The target is a YCII-related domain-containing protein.

Target sequence: MSTSAPQTPTKLIVLAAFVRDEEGELRPAFEPQECQSEIQAKHRAMLMASGGAYAGVLSWWREADLINGEFGEPVEIYRWGEVPEME

Starting nanobody binder, numbered sequentially like the target: QLQLQESGPGLVKPSETLSLTCTVSGGSSIYLIYLYGWIRQPPGKGLEWIGHIDHYGSTYYNPSLENRVTISVDTSKNQFSLKLSSVTAADTAVYYCARWDFDLTTPGPTMTIYRGQGTLVTVSS

The predicted pose of the binder on its target:
């Protein structure tokens, strides 16, 4: 859609965890979760990191323009262990 | 070949509830997260995001509408719905259902938007 309009930005808060598969590849442990707040995301991420089930844990948020399909810059909330390389 | 099709009444009386359903058919996604939701375009104006629901059932609404909006999903029918209460003429618009697919396991900014053809809803006596 080419028409521009005033938008209410959506803050997309994400929590993900990773495991290594049998071939040594880093894979998502579950479908990444959208969280309601940064505090919730950080708390859950810290619990996952301490629990021993995952190789890595990552949480961030971005402003998202759901009309135009654009993201703002990511802001890291929490990182622990092995996570996929970011560009 | 993902298809999204809006259905529901095209005419709603003021003060009543606008109710639309989106049927999702076809298509599989290589993305790990899907959001389902609604966008509208009032006549002669730009697109406005109404809200979405994630695959865990959490809802997110445009703050200007949030006290009047309910979005729900029926996975057994591959459908999701919009209810907008207490409508006025300002709610007359073309309503589109949408699905956002994005990959959050590789933290790159990748998002694909799918929209239905849209359905005009007129609020009028």
């Amino acid at each position: 859609m080419s028409t521009s309009a005033p938008q209410t930005p959506t803050k997309l808060i994400v929590l993900a965890a990773f495991v290594r598969d049998e071939e040594g590849e880093l894979r998502p442990a579950f479908e990444p979760q959208e969280c309601q707040s940064e505090i919730q995301a950080k708390h859950r991420a810290m619990l996952m990191a301490s629990g021993g089930a995952y190789a890595g844990v990552l949480s961030w948020w971005r402003e998202a323009d759901l009309i135009n399909g654009e993201f703002g810059e990511p802001v890291e909330i929490y990182r622990w262990g092995e996570v996929p390389e970011m560009e | 070949q993902l298809q999204l099709q809006e259905s529901g009444p095209g005419l709603v009386k003021p003060s009543e509830t606008l109710s639309l359903t989106c049927t999702v058919s076809g298509g599989s996604s290589i993305y790990l997260i899907y959001l389902y939701g609604w966008i509208r375009q009032p006549p002669g104006k730009g697109l406005e995001w109404i809200g979405h629901i994630d695959h865990y059932g959490s809802t997110y609404y445009n703050p200007s509408l949030e006290n009047r909006v309910t979005i729900s999903v029926d996975t057994s029918k591959n459908q999701f719905s919009l209810k907008l209460s207490s409508v006025t003429a300002a709610d007359t618009a073309v309503y589109y259902c949408a699905r956002w697919d994005f990959d959050l396991t590789t933290p790159g900014p990748t998002m694909t938007i799918y929209r239905g053809q849209g359905t005009l809803v007129t609020v009028s006596s």

All structures and binding effects described here are computed predictions, not measurements.

## Round 1: G108S

Problem: In the binder's CDR3, Gly108 makes a backbone hydrogen bond to target Arg62. Is predicted binding lower or higher after G108S?

Solution: Higher, and the variant becomes the running best. Ser108 gives up that bond and only grazes target Glu87, but binder Pro107 gains a backbone bond to Glu87, and binder Leu35 and Phe102 meet target Leu66. Serine is less flexible than glycine and may favor a better loop shape.

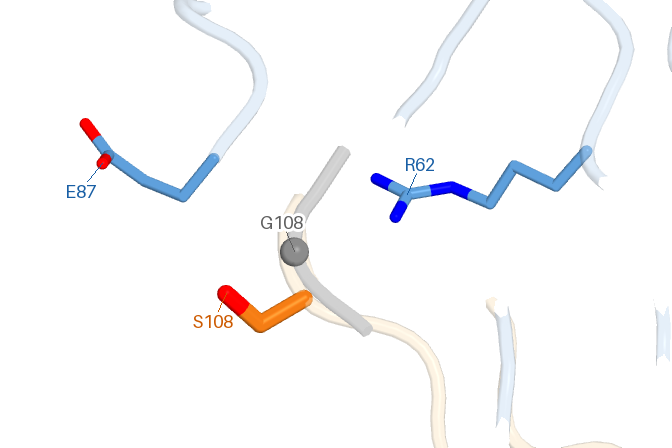
G108S beside target Arg62 and Glu87, with the old side chain gray, the new one orange and target residues blue. The close-ups each come from a single predicted structure, whose polar contacts are dashed; the description keeps to bonds found in a majority of the models.

## Round 2: F102L

Problem: Phe102 in CDR3 rests against target Leu12, Leu66 and Phe71. Is the F102L variant expected to bind worse?

Solution: No, about equally, so the running best stands. Leu102 keeps only the Leu12 contact, while binder Leu104 picks up target Val14 and Phe71, which may compensate.

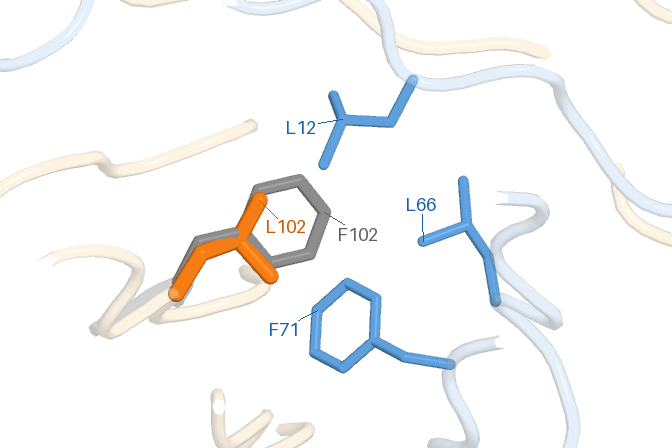
F102L with target Leu12, Leu66 and Phe71.

## Round 3: I33L and Y60K

Problem: Ile33 in CDR1 brushes target Pro32 and Glu34, and Tyr60 in CDR2 brushes target Glu34 and Gln36. Is I33L with Y60K predicted to be affinity-enhancing, affinity-reducing or neutral?

Solution: Affinity-enhancing in the model, and both replacements carry forward. Leu33 settles against target Pro32 and Gln33. Lys60 forms a salt bridge with target Glu34 and a hydrogen bond to the backbone of target Lys11. Closer packing or complementary charge could explain the gain, and this round cannot separate them.

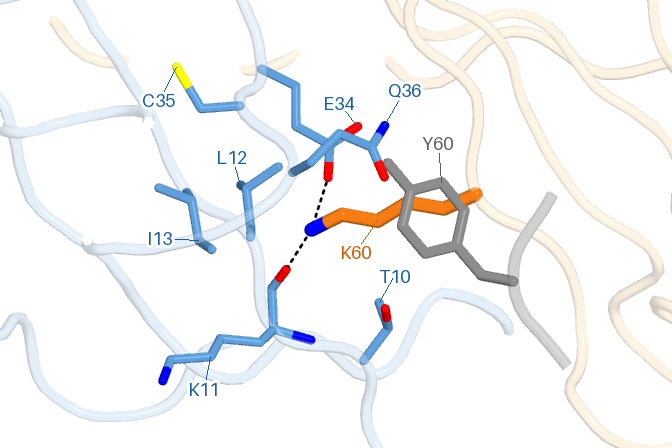
Y60K among target residues including Lys11, Glu34 and Gln36.

## Round 4: H55S

Problem: His55 in CDR2 lies against target Glu31. True or false: H55S is predicted to make the nanobody a weaker binder?

Solution: False, its predicted binding is stronger, and Ser55 is kept. The serine hydrogen-bonds to Glu31, and binder Leu104 gains contact with target Pro32, although binder Tyr34 loses a backbone bond. A small hydroxyl probably suits this carboxylate better than a bulky ring does.

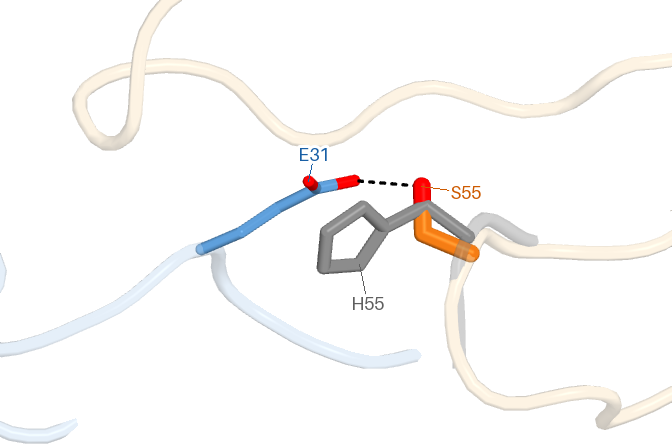
H55S next to target Glu31.

## Round 5: P109R

Problem: Pro109 in CDR3 leans on target Arg62. Is P109R predicted to undermine what the running best already does well?

Solution: Yes, it undermines it and is dropped. Arg109 only skims target Arg62, Gly69 and Phe71, and binder Pro107 and Ser108 lose their hydrogen bonds to target Glu87. Removing proline may loosen the loop, and a positive charge near Arg62 may add to the cost.

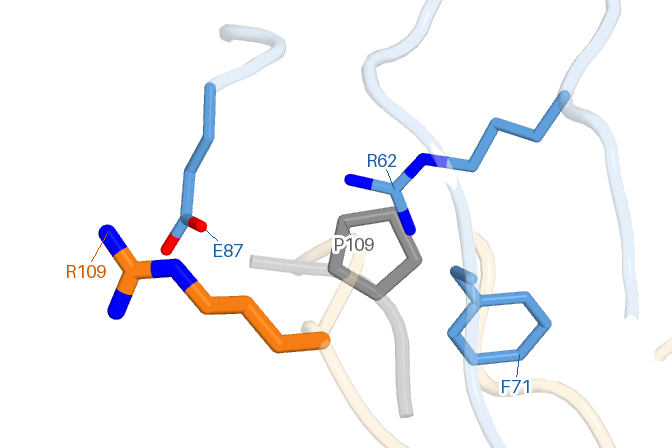
P109R near target Arg62, Phe71 and Glu87, with the old binder laid onto the new pose.

## Round 6: F102L and T105L

Problem: In CDR3, Phe102 contacts target Leu12 and Phe71, while Thr105 contacts target Pro28. Is modelled binding lower or higher after F102L and T105L together?

Solution: Higher, and both join the running best. Leu102 retains Leu12, and Leu105 fits against a nonpolar patch of target Phe18, Pro28, Pro32 and Trp60. Since F102L alone is neutral in an earlier background, covering this patch with Leu105 is the likelier source of the gain.

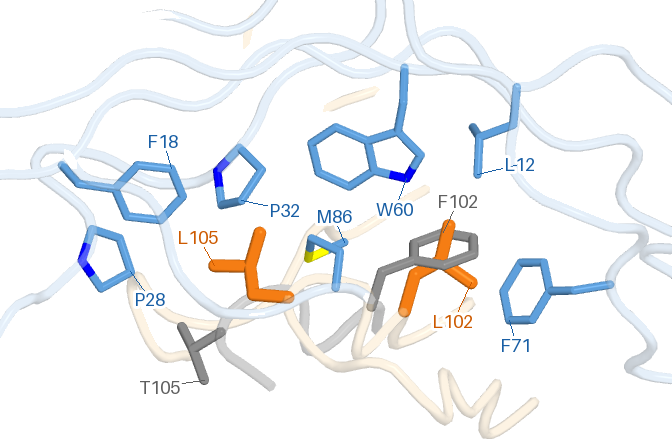
T105L and F102L with target residues including Leu12, Phe18, Pro28, Pro32 and Trp60.

## Round 7: L102V

Problem: Leu102 in CDR3 sits against target Leu12. Is the L102V variant predicted to bind worse?

Solution: Yes, worse, so leucine stays. Val102 touches target Phe71 instead, and binder Leu104 trades target Leu12 and Phe71 for Trp60. Phenylalanine and leucine both reach Leu12, whereas the shorter, beta-branched valine apparently cannot and may disturb its neighbors' packing.

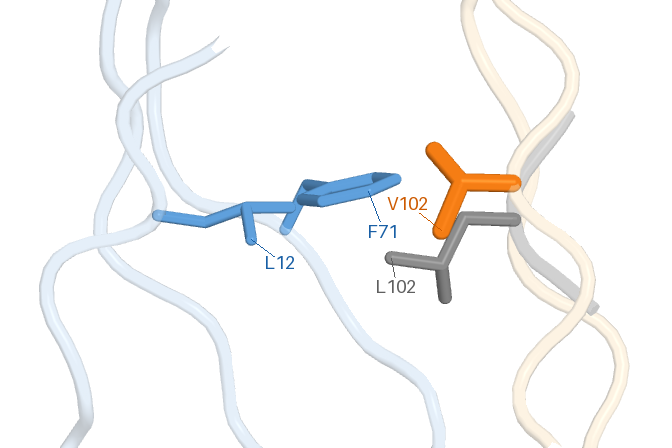
L102V with target Leu12 and Phe71.

## Round 8: Y31W and W100Y

Problem: Tyr31 in CDR1 lies along target Arg27 and Pro28. Trp100 in CDR3 presses on target Leu66 and hydrogen-bonds to its backbone. Would the predictions class Y31W with W100Y as affinity-enhancing, affinity-reducing or neutral?

Solution: Neutral, and neither is adopted. Both new residues reproduce the old contacts, including the hydrogen bond. Tyrosine and tryptophan each offer an aromatic face and a hydrogen-bond donor, which probably lets one stand in for the other.

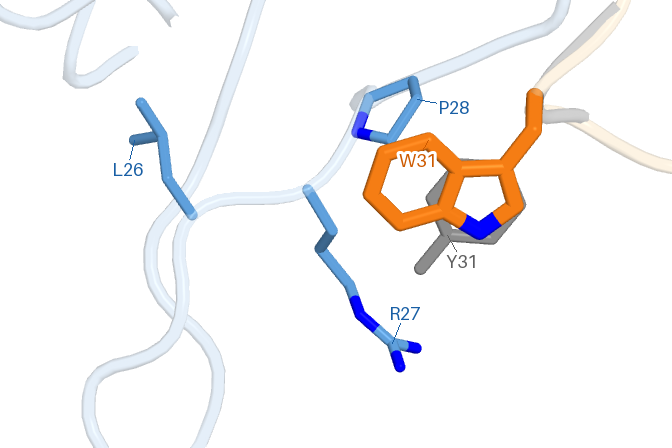
Y31W beside target Leu26, Arg27 and Pro28.

## Round 9: L32F and S58Q

Problem: Leu32 in CDR1 grazes target Glu31 and Pro32. Ser58 in CDR2 hydrogen-bonds to target Gln36 and the backbone of target Glu34. True or false: L32F with S58Q weakens predicted binding?

Solution: False, predicted binding barely shifts, and the running best is unchanged. Phe32 remains peripheral, while Gln58 exchanges the hydrogen bonds for packing against the same residues, possibly an even trade.

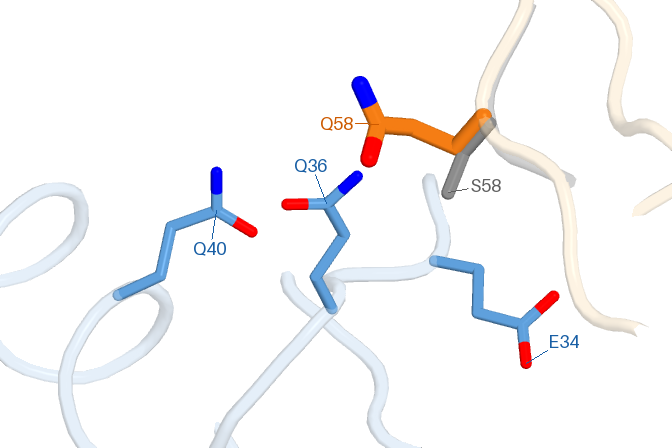
S58Q with target Glu34, Gln36 and Gln40.

## Round 10: L105D and T110S

Problem: In CDR3, Leu105 covers target Phe18, Pro28, Pro32 and Trp60, while Thr110 scarcely reaches target Phe71. Are L105D and T110S together expected to undermine the running best?

Solution: Yes, they undermine it and are discarded. Asp105 holds no lasting contact, binder Leu104 loses target Leu12, and Ser110 stays at the fringe. The replacements are not tested separately, but a carboxylate is a plausible misfit for a nonpolar patch.

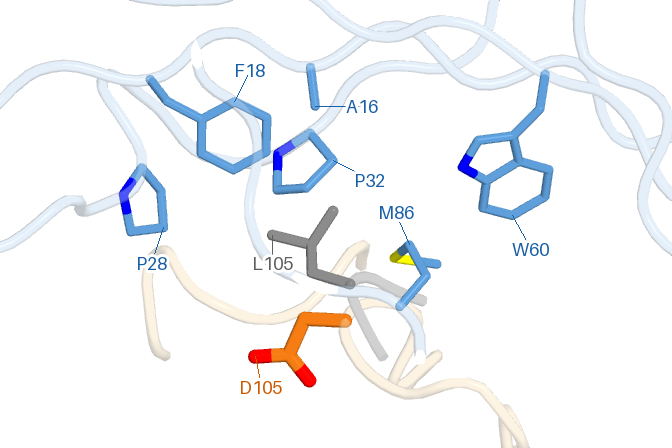
L105D with target residues including Phe18, Pro28, Pro32 and Trp60.

## Round 11: W100V

Problem: Trp100 in CDR3 engages target Leu66 through packing and a hydrogen bond to its backbone. Is computed binding lower or higher after W100V?

Solution: Lower, so tryptophan remains. Val100 has no stable contact with the target, and binder Leu102 and Leu104 rearrange their contacts. Valine lacks the reach and the side-chain donor that tryptophan and tyrosine share, which likely explains the difference.

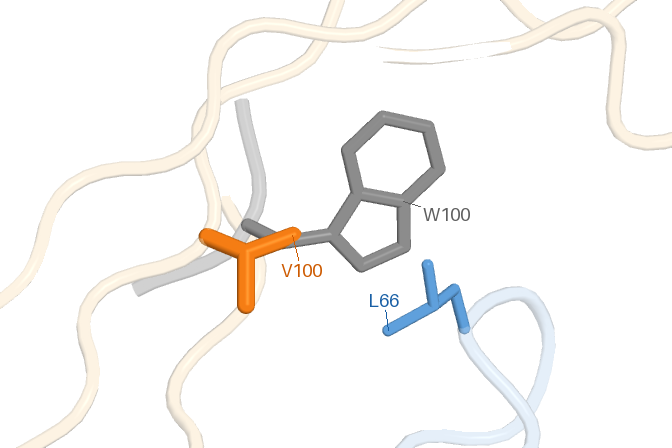
W100V next to target Leu66.

## Round 12: T59L

Problem: Thr59 in CDR2 hydrogen-bonds through its backbone to target Gln36. Is the T59L variant expected to bind worse?

Solution: No, about equally, and it is not carried forward. Leu59 makes the same bond. Because the main chain supplies this interaction, the side chain probably matters little.

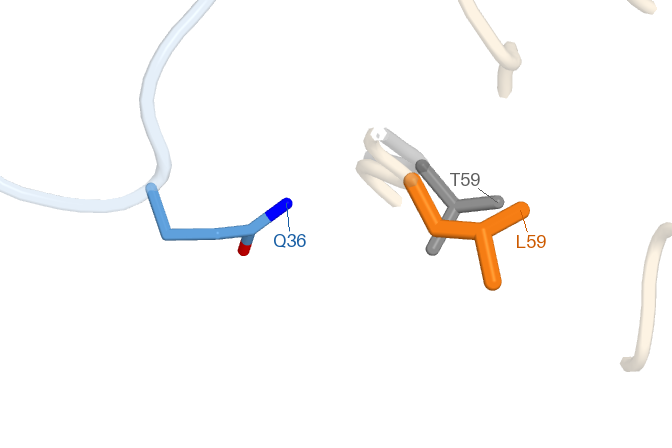
T59L next to target Gln36.

## Round 13: L33D

Problem: Leu33 in CDR1 nestles against target Val14, Pro32 and Gln33. Is L33D predicted to be affinity-enhancing, affinity-reducing or neutral?

Solution: Strongly affinity-reducing in the model, so Leu33 stays. Asp33 loses that packing and sits near the like-charged target Glu31. Binder Tyr31 lets go of target Pro28, and binder Tyr34 of Glu31. Lost hydrophobic contact and charge repulsion probably combine to unsettle CDR1.

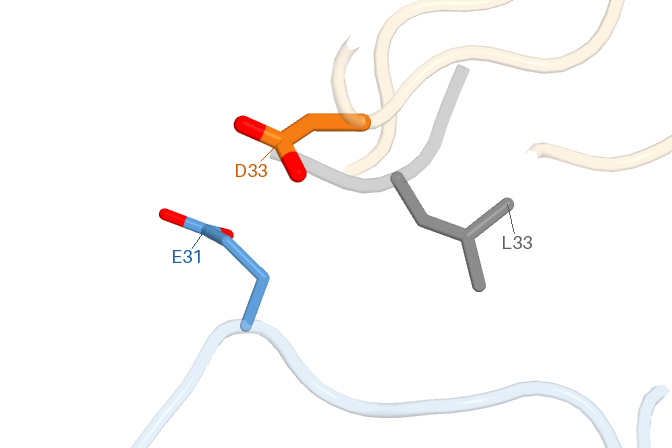
L33D near target Glu31, with the old binder laid onto the new pose.

## Round 14: L32V

Problem: Leu32 in CDR1 makes only glancing contact with target Glu31 and Pro32. True or false: L32V gives a weaker binder in the model?

Solution: False, modelled binding hardly moves, and the running best stands. Val32 is just as marginal, which likely explains the tolerance, although binder Leu33 loses contact with target Gln33.

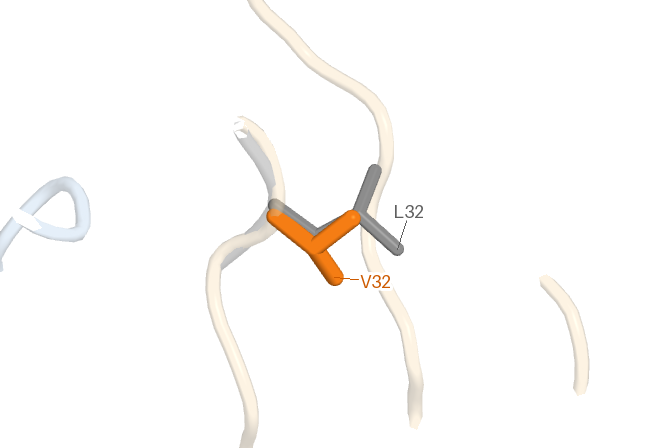
L32V, with no target residue close enough to be drawn.

## Round 15: Y56H

Problem: Tyr56 in CDR2 rests on target Glu31 and Gln33 and hydrogen-bonds to the Glu31 backbone. Is Y56H predicted to undermine what the running best does well?

Solution: No, it keeps pace, though it is not adopted. His56 rests on the same residues and bonds to Gln33 instead. Another polar ring seems able to do the job, even as binder Leu33 and Tyr34 give up some contact.

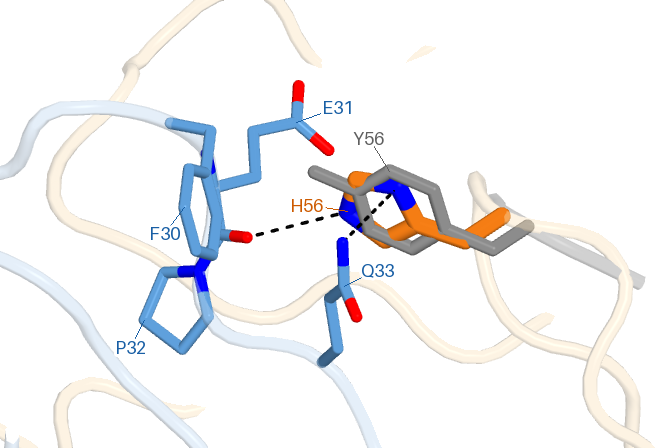
Y56H with target Phe30, Glu31, Pro32 and Gln33.

## Round 16: L32Y

Problem: Leu32 in CDR1 lies at the edge of target Glu31 and Pro32. Is predicted binding lower or higher after L32Y?

Solution: Neither, it is essentially the same, and leucine is retained. Tyr32 hardly engages the target, like phenylalanine and valine before it, suggesting that this side chain lies outside the working interface.

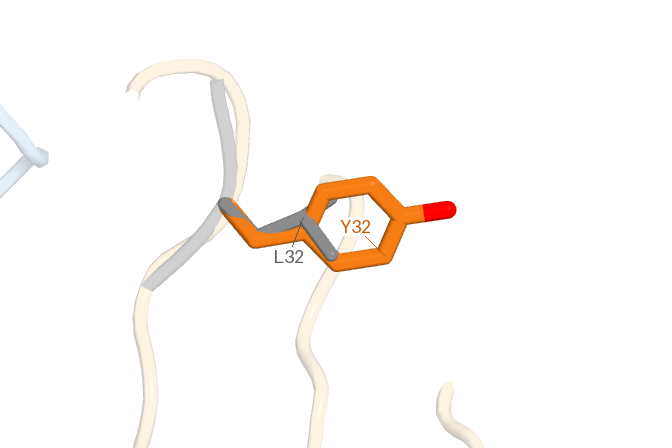
L32Y, with no target residue near enough to appear.

## Round 17: K60G

Problem: Lys60 in CDR2 forms a salt bridge with target Glu34 and a hydrogen bond to the backbone of target Lys11. Is the K60G variant predicted to bind worse?

Solution: No, about equally, and the running best keeps Lys60. Gly60 loses both interactions, while binder Leu35 meets target Leu66 and binder Ser58 packs against Glu34. These may compensate, or the lysine's bonds may barely repay the cost of shedding water. The result hints that I33L matters more than Y60K in round 3.

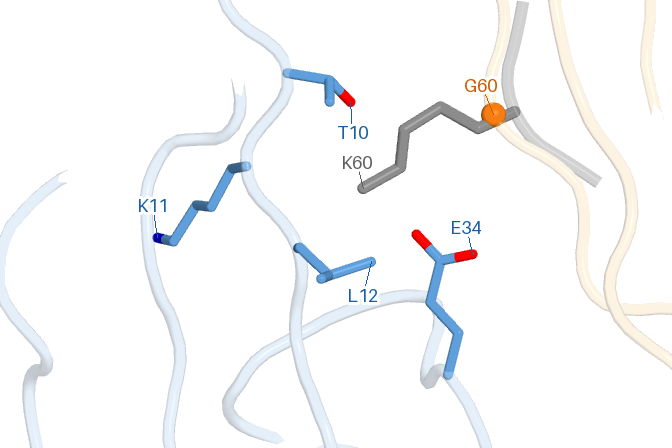
K60G with target Thr10, Lys11, Leu12 and Glu34.

## Round 18: L35T and M111Q

Problem: Leu35 in CDR1 skims target Leu12 and Glu34, and Met111 in CDR3 lies across target Leu66, Gly69 and Phe71. Is L35T with M111Q computed to be affinity-enhancing, affinity-reducing or neutral?

Solution: Affinity-reducing, with a large predicted loss, and both are dropped. Thr35 makes no lasting contact, Gln111 keeps only Phe71, and binder Leu33 and Leu102 lose target Val14 and Leu12, respectively. Added polarity probably disrupts a shared hydrophobic surface, but neither replacement can be singled out.

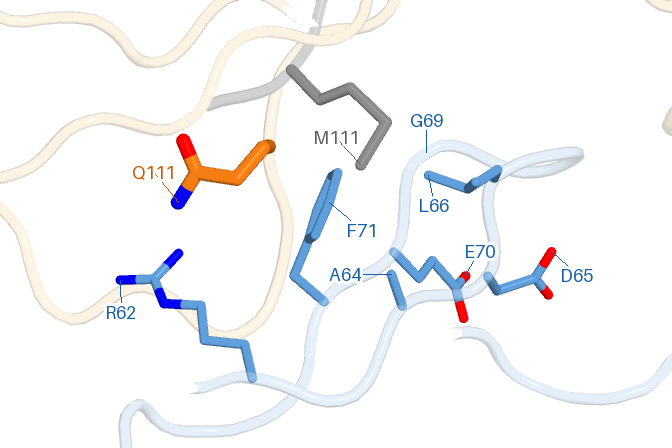
M111Q among target residues including Leu66, Gly69 and Phe71.

## Round 19: S58H and L104W

Problem: Ser58 in CDR2 hydrogen-bonds to target Gln36 and the backbone of target Glu34. Leu104 in CDR3 contacts target Leu12, Val14 and Phe71. True or false: S58H with L104W is expected to make a weaker binder?

Solution: True, predicted binding weakens, and neither is kept. His58 keeps the Glu34 bond and meets target Gln33 but loses Gln36. Trp104 shifts to target Ala16, Pro32, Trp60 and Met86, while binder Leu102 loses Leu12 and binder Leu105 loses Pro32. The large ring may crowd its neighbors, though the lost bond could also contribute.

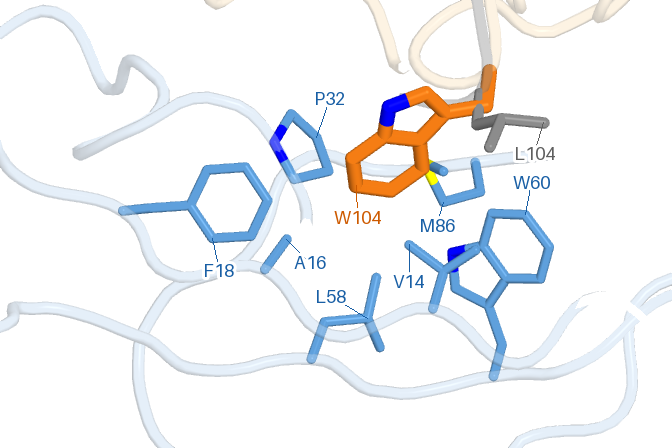
L104W among target residues including Val14, Ala16, Pro32, Trp60 and Met86.

## The overall best

The round 6 design ranks highest, with far better predicted binding than the start and a confidently modelled interface. It carries I33L, H55S, Y60K, F102L, T105L and G108S.

Its sequence: QLQLQESGPGLVKPSETLSLTCTVSGGSSIYLLYLYGWIRQPPGKGLEWIGHIDSYGSTKYNPSLENRVTISVDTSKNQFSLKLSSVTAADTAVYYCARWDLDLLTPSPTMTIYRGQGTLVTVSS

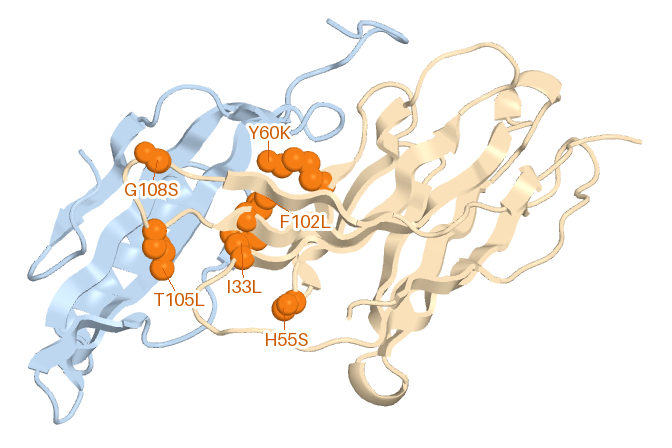
The whole final complex, with the target pale blue, the binder pale orange and side chains that differ from the start as orange spheres.

## What this target wants

The predictions favor well-fitted hydrophobic side chains at the center of the interface. Binder Leu33, Leu102, Leu104 and Leu105 cover a surface that includes target Leu12, Val14, Phe18, Pro32, Trp60 and Phe71. Position 102 appears to need the reach of leucine or phenylalanine. Around target Leu66, the favored binder has Met111 and an aromatic hydrogen-bond donor at position 100. The evidence for positions 104, 105 and 111 comes from paired replacements and is less certain.

The models also favor a small hydroxyl at binder position 55, facing target Glu31, and Ser108 and Pro109, probably for loop shape. Binder position 32 accepts every residue tried, and positions 31, 56, 59 and 60 each tolerate a change, even one that removes a salt bridge.

The predictions disfavor aspartate on the nonpolar surface, above all at binder position 33 beside target Glu31. They also argue against valine at 100 or 102, arginine at 109, the polar pair L35T and M111Q, and the bulkier pair S58H and L104W.